A binder for this site on ribosome-binding factor A, from the FCB group of bacteria, faced a mixed chemical problem. The surface combined a helix with neighbouring strands, and its nonpolar side chains lay among charged groups and backbone atoms. Covering the former meant also accommodating the latter.

Target sequence: MPSYRPESVGKAIQVALSEILHTETRDPGLSEVTITAVTMSRDLRTARVYISVMSGSVAQTEALERLMGAISFLRRALAQRVQLRHVPELVFAWDDSITQGARIEQLLNNLNT

Starting design, a 63-residue minibinder: DPEIEALIREAEARIARISPEDARLERSVLEDLKTGNFSPERARRLLRDLLMNIRTLEAFLAQ

Every structure described here, and every gain, loss or tie, was estimated by computation rather than measured. The starting design faced the target with its second and third helices and served as the first lead. Each round made substitutions in the current lead.

## Round 1: R24A

R24A was expected to leave affinity essentially unchanged and was not kept. The binder's arginine, on helix 2, had only grazed target W94 and D96, and alanine still brushed W94. The long, charged side chain apparently contributed little here.

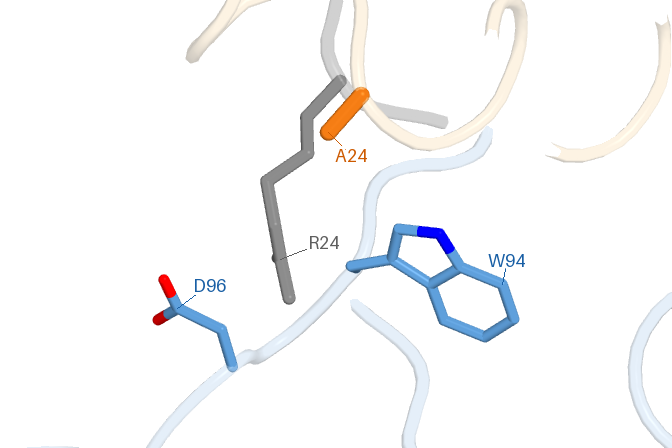
R24A beside target W94 and D96, with the old side chain in gray, the new one in orange and target residues in blue. In every panel, a dashed line is a polar contact in that particular model; the text goes by what most predictions agree on, which may be fewer bonds.

## Round 2: S28N

S28N made no appreciable difference to predicted affinity, so the lead stood. One turn further along helix 2, serine and asparagine both barely reached target W94, suggesting a peripheral position.

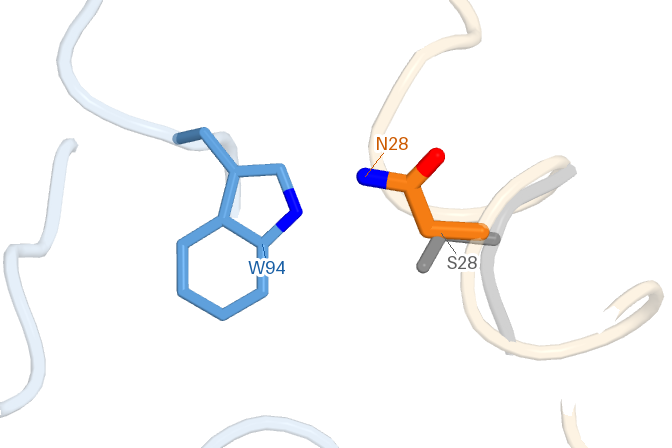
S28N beside target W94.

## Round 3: L25Y

L25Y brought a large predicted loss and was discarded. The binder's leucine had nestled against target L64, F92, A93 and W94, where helix meets strand. With tyrosine, no reliable complex could be modelled. This nonpolar cluster probably had little room for a rigid ring bearing a hydroxyl.

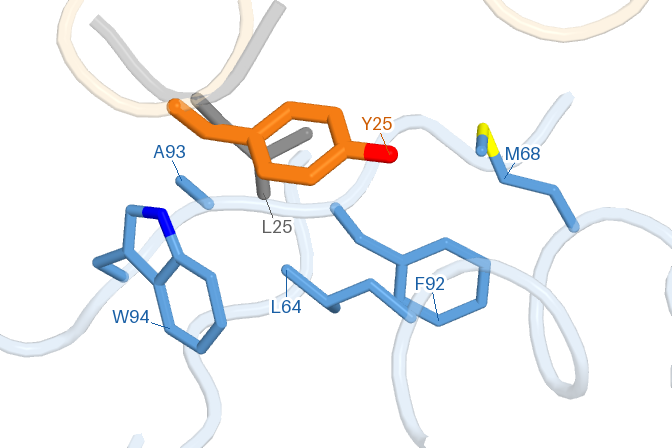
L25Y with target L64, M68, F92, A93 and W94.

## Round 4: T56I+Q63N

T56I+Q63N was expected to enhance affinity and became the current lead. On helix 3, threonine had rested against target E89 and V91; isoleucine also reached T46 and L90. The binder's terminal residue shifted from target S41 to D43, and binder M52 settled against target M68. Replacing a hydroxyl with hydrocarbon plausibly suited the strand surface, although neither substitution was tested alone.

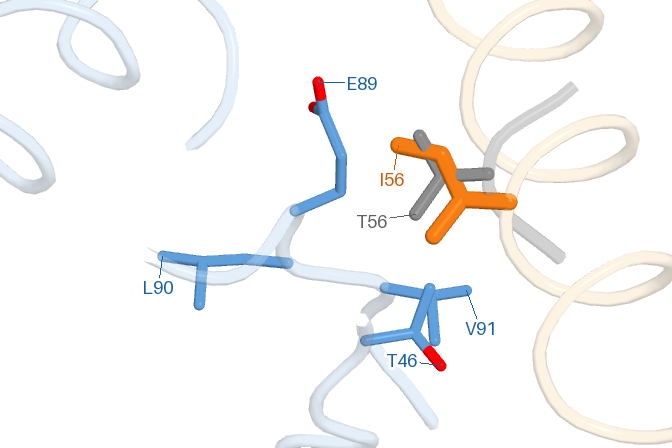
T56I with target T46, E89, L90 and V91.

## Round 5: D49E+M52P

D49E+M52P was expected to be a far weaker binder and was dropped. Glutamate preserved the aspartate's contact with target M68, but proline lost the methionine's. Binder D22 also lost its salt bridge to target R48, and binder N53 its hydrogen bond to the backbone of target F92. Proline, which lacks the amide hydrogen a helix needs, was the likelier cause.

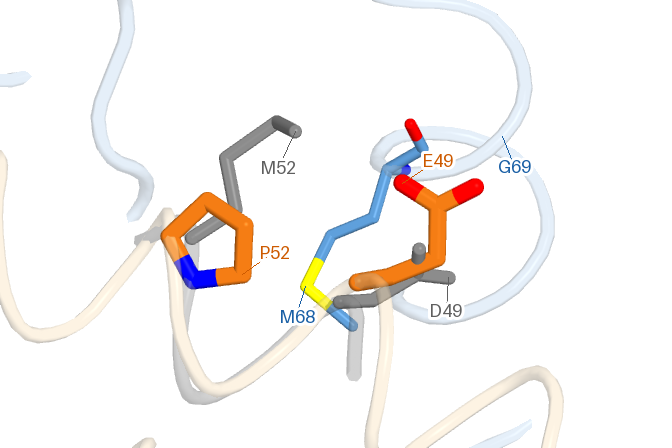
D49E+M52P near target M68 and G69.

## Round 6: L46Y+F60T

A large predicted loss followed L46Y+F60T, and the lead was retained. Binder L46 had lain against target T61 and E65, while binder F60 had covered target T39, M40, S41, T46 and R48. The variant could not be placed with confidence. Threonine could hardly fill the space of a phenyl ring, though the tyrosine may have contributed too.

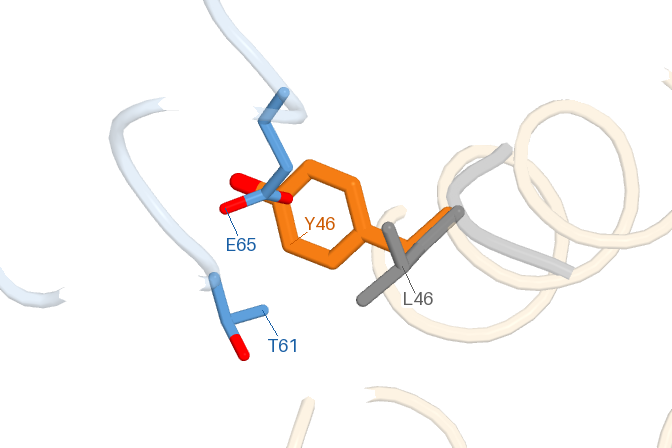
L46Y, overlaid on the lead's pose, with target T61 and E65.

## Round 7: R42W+N63Q

R42W+N63Q was expected to reduce affinity sharply and was set aside. The binder's R42 had formed a salt bridge with target E65; tryptophan lay against E62 and E65 without offering either a positive charge. The terminal glutamine returned to target S41 and hydrogen-bonded to the backbone of the target's own R42. That bond perhaps failed to repay the missing ion pair and sparser packing along helix 3.

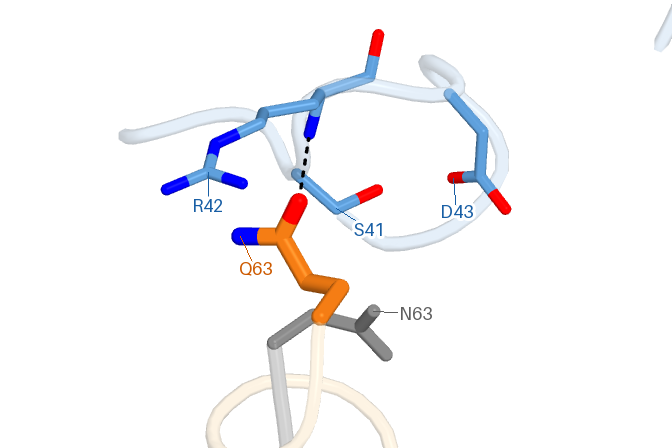
N63Q with target S41, R42 and D43.

## Round 8: D49R+N63S

D49R+N63S gave a predicted loss and was not adopted. Arginine extended the aspartate's contact from target M68 to G69, but made no salt bridge with nearby E65. Serine gave up the asparagine's contact with target D43 and merely skimmed target S41 and R42. Either substitution could have been responsible.

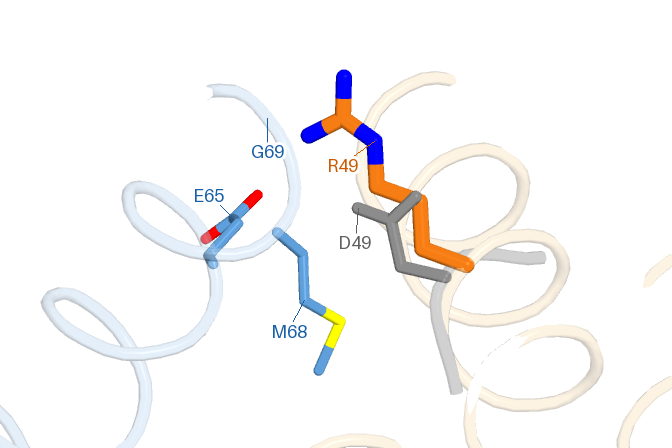
D49R with target E65, M68 and G69.

## Round 9: L46F+D49L

With L46F+D49L, expected affinity stayed about level, and the lead remained. Phenylalanine met target T61 and E65 as leucine had, and the new leucine at binder position 49 covered target M68 and G69. Meanwhile, binder M52 slipped off target M68 and binder I56 off target T46, so the added nonpolar surface may simply have redistributed the packing.

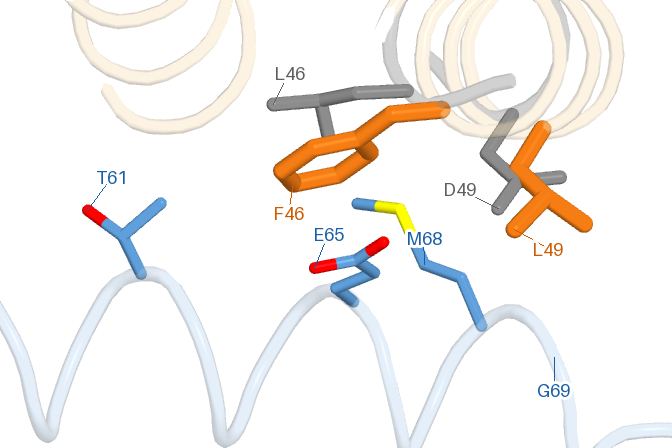
L46F+D49L with target T61, E65, M68 and G69.

## Round 10: L25E

L25E was expected to reduce affinity severely and was rejected. Leucine's fit against target L64, F92, A93 and W94 gave way to a complex with no dependable arrangement. Burying a carboxylate among these residues would probably cost its hydration with no countercharge in return.

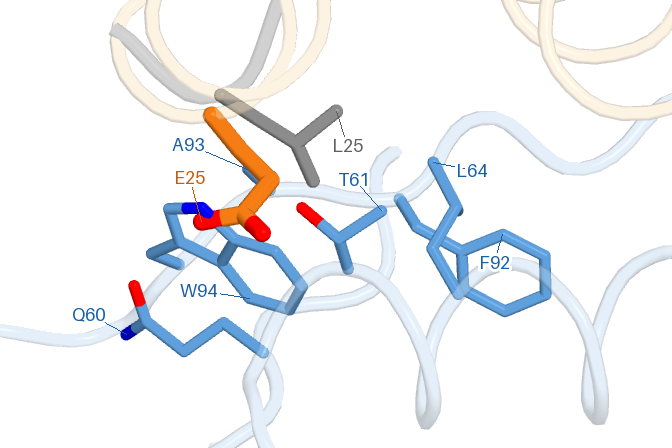
L25E, overlaid on the lead's pose, with target L64, F92, A93 and W94.

## Round 11: N53V+A59Y

For N53V+A59Y the predicted loss was large, and neither substitution was kept. Binder N53 had touched target V91 and hydrogen-bonded to the F92 backbone, while binder A59 had scarcely met target T46. The variant's placement was uncertain. Valine's side chain cannot make that bond and favors helices poorly, and tyrosine may have crowded the interface.

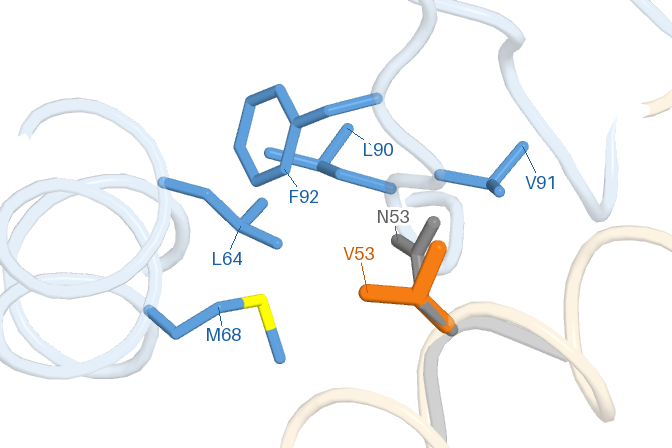
N53V, overlaid on the lead's pose, with target L64, M68, L90, V91 and F92.

## Round 12: V29L+L57F

V29L+L57F was expected to be a weaker binder and went no further. Both larger side chains turned glancing contacts into closer ones, leucine with target T61 and L64, phenylalanine with target R48 and V91. However, binder M52, N53 and I56 each lost some packing, as though the extra bulk had displaced helix 3.

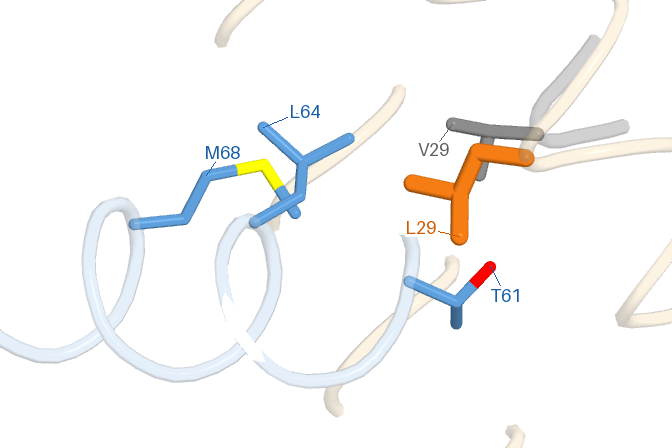
V29L with target T61, L64 and M68.

## Round 13: D32N

D32N produced a predicted loss, so the aspartate stayed. Both side chains hydrogen-bonded to target T61 from helix 2, and some packing shifted along helix 3. A carboxylate may have been the stronger acceptor, but the contacts did not clearly explain the result.

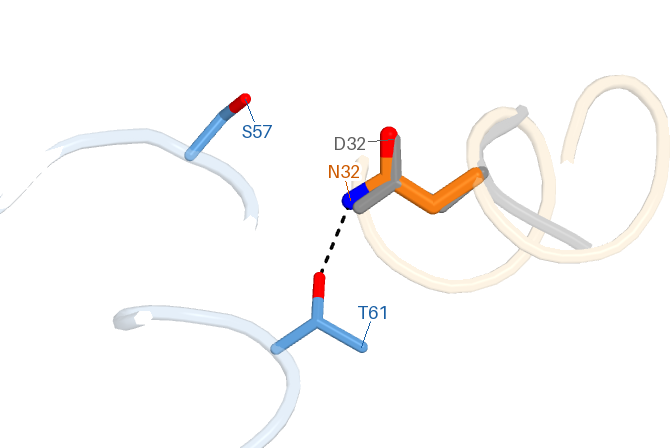
D32N with target S57 and T61.

## Round 14: D49Y

D49Y was expected to enhance affinity and took over as the current lead. Aspartate had touched only target M68, whereas tyrosine lay across E65, M68 and G69. Binder R45 gained a salt bridge to target E65, and binder V29 closed on target T61. The broad ring probably covered this helix well, and removing a negative charge near the target's glutamate may have helped, although leucine had brought no predicted gain when paired with L46F.

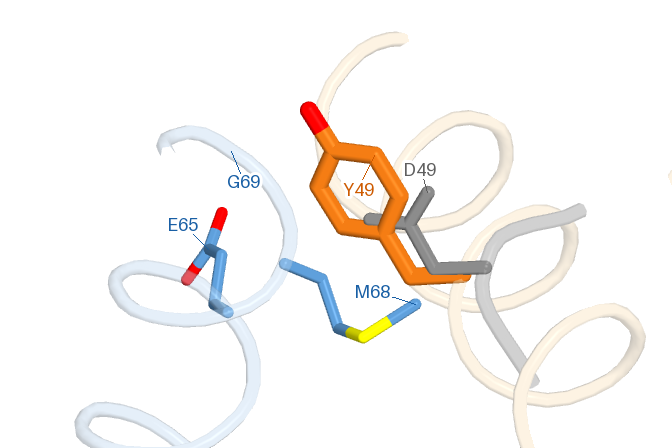
D49Y with target E65, M68 and G69.

## Round 15: N53L+I56Y

N53L+I56Y was expected to be a much weaker binder and was discarded. Leucine moved toward target L64 and M68, abandoning the asparagine's bond to the F92 backbone. Tyrosine hydrogen-bonded to target E89 but lost the isoleucine's contacts with T46 and L90. The salt bridge between binder D22 and target R48 also vanished. Together, the substitutions appeared to disturb the fit along the strands.

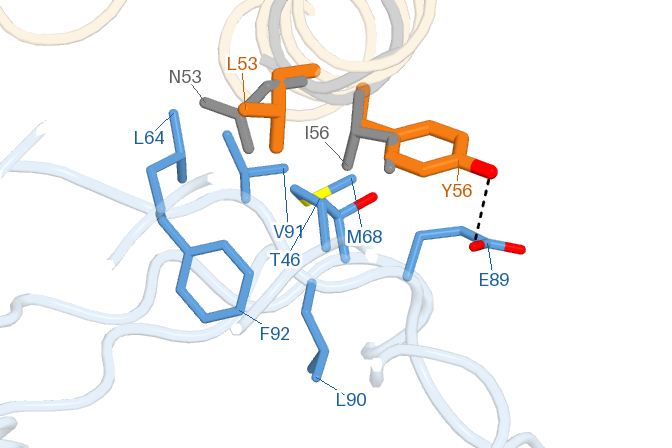
N53L+I56Y with target T46, L64, M68 and E89 through F92.

## Round 16: D22I+L25E

D22I+L25E led to a steep predicted loss and left the lead in place. Isoleucine removed the charge that had paired with target R48, and glutamate again replaced the leucine beside target L64, F92, A93 and W94. No credible complex emerged. Since L25E had behaved this way alone, the effect of D22I could not be judged.

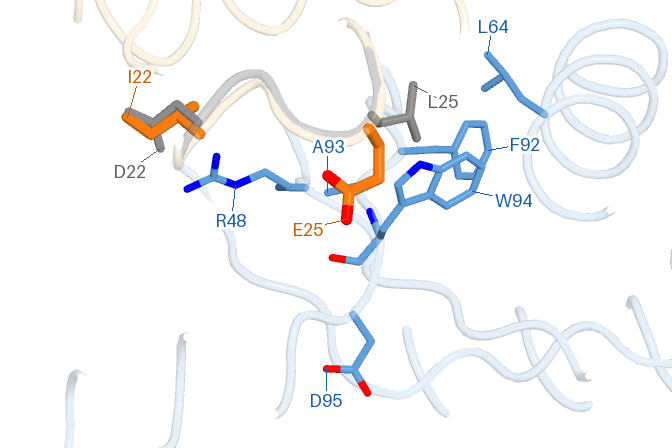
D22I+L25E, overlaid on the lead's pose, with target R48, L64, F92, A93 and W94.

## Round 17: A43K+N53Q

A43K+N53Q yielded a predicted gain and became the current lead. Binder position 43 made no lasting target contact as either alanine or lysine. Glutamine kept the asparagine's contact with target V91 and its bond to the F92 backbone, while adding a bond to the L90 backbone and packing against L64 and M68. One extra methylene apparently let the side chain span both helix and strand, though an indirect contribution from lysine remained possible.

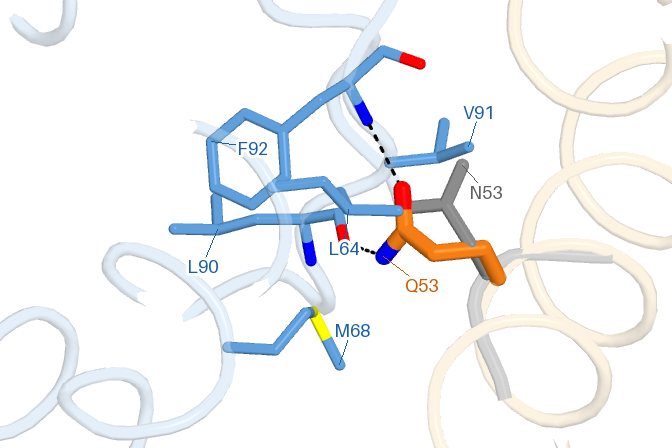
N53Q with target L64, M68, L90, V91 and F92.

## Round 18: L25I+Y49M

L25I+Y49M was expected to reduce affinity greatly and was not kept. Isoleucine retained target F92 and W94 but lost leucine's contacts with L64 and A93. Methionine held target M68 but, unlike tyrosine, missed E65. Both substitutions withdrew from the target helix, suggesting that shape mattered as well as hydrophobicity, though their effects could not be separated.

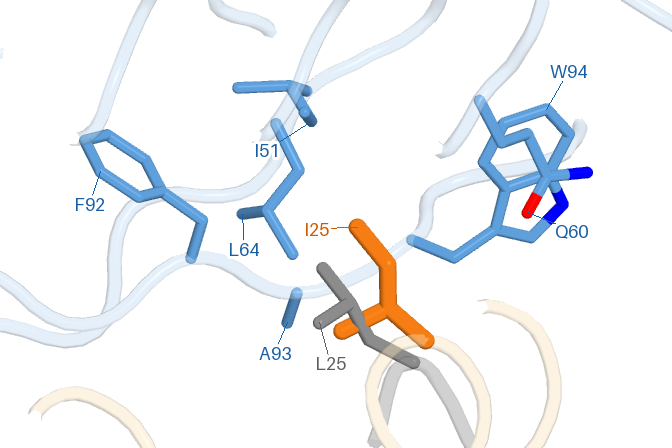
L25I with target L64, F92, A93 and W94.

## The resulting design

The best design overall came from round 17 and carried A43K+Y49 chemistry alongside the other retained changes, in full A43K+D49Y+N53Q+T56I+Q63N. It was expected to be a far stronger binder than the starting design, and its interface was modelled with confidence.

Final sequence: DPEIEALIREAEARIARISPEDARLERSVLEDLKTGNFSPERKRRLLRYLLMQIRILEAFLAN

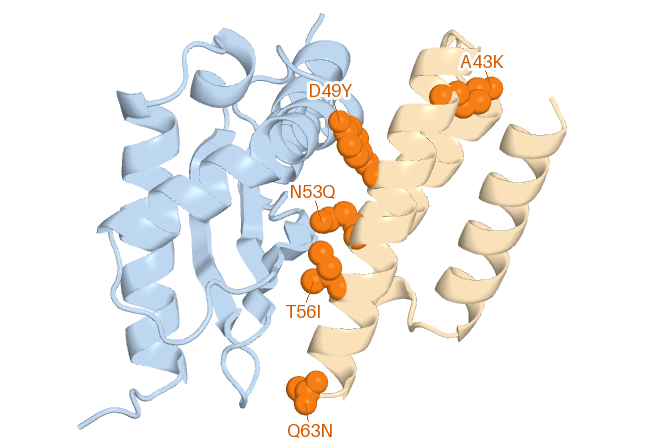
The final complex, with the target in pale blue, the binder in pale orange and side chains that differ from the start as orange spheres.

The predictions favored closely fitted nonpolar contacts. Binder position 25 called for leucine against target L64, F92, A93 and W94, and position 49 did best with tyrosine over target E65 and M68. With less direct evidence, they favored isoleucine at binder position 56 on the strand around target V91, and phenylalanine at 60 over target T39 through S41.

The favored polar groups each had a partner. Glutamine at binder position 53 bonded to the backbone of target L90 and F92, binder D22 paired with target R48, binder D32 bonded to target T61, and binder R42 and R45 met target E65.

The predictions argued most clearly against tyrosine or glutamate at binder position 25, and also against neutralizing binder D32. Paired substitutions cautioned against proline within helix 3, purely nonpolar residues at 53, a small residue at 60, an uncharged one at 42, and extra bulk at 29 and 57. New contacts were favored chiefly when the existing fit survived.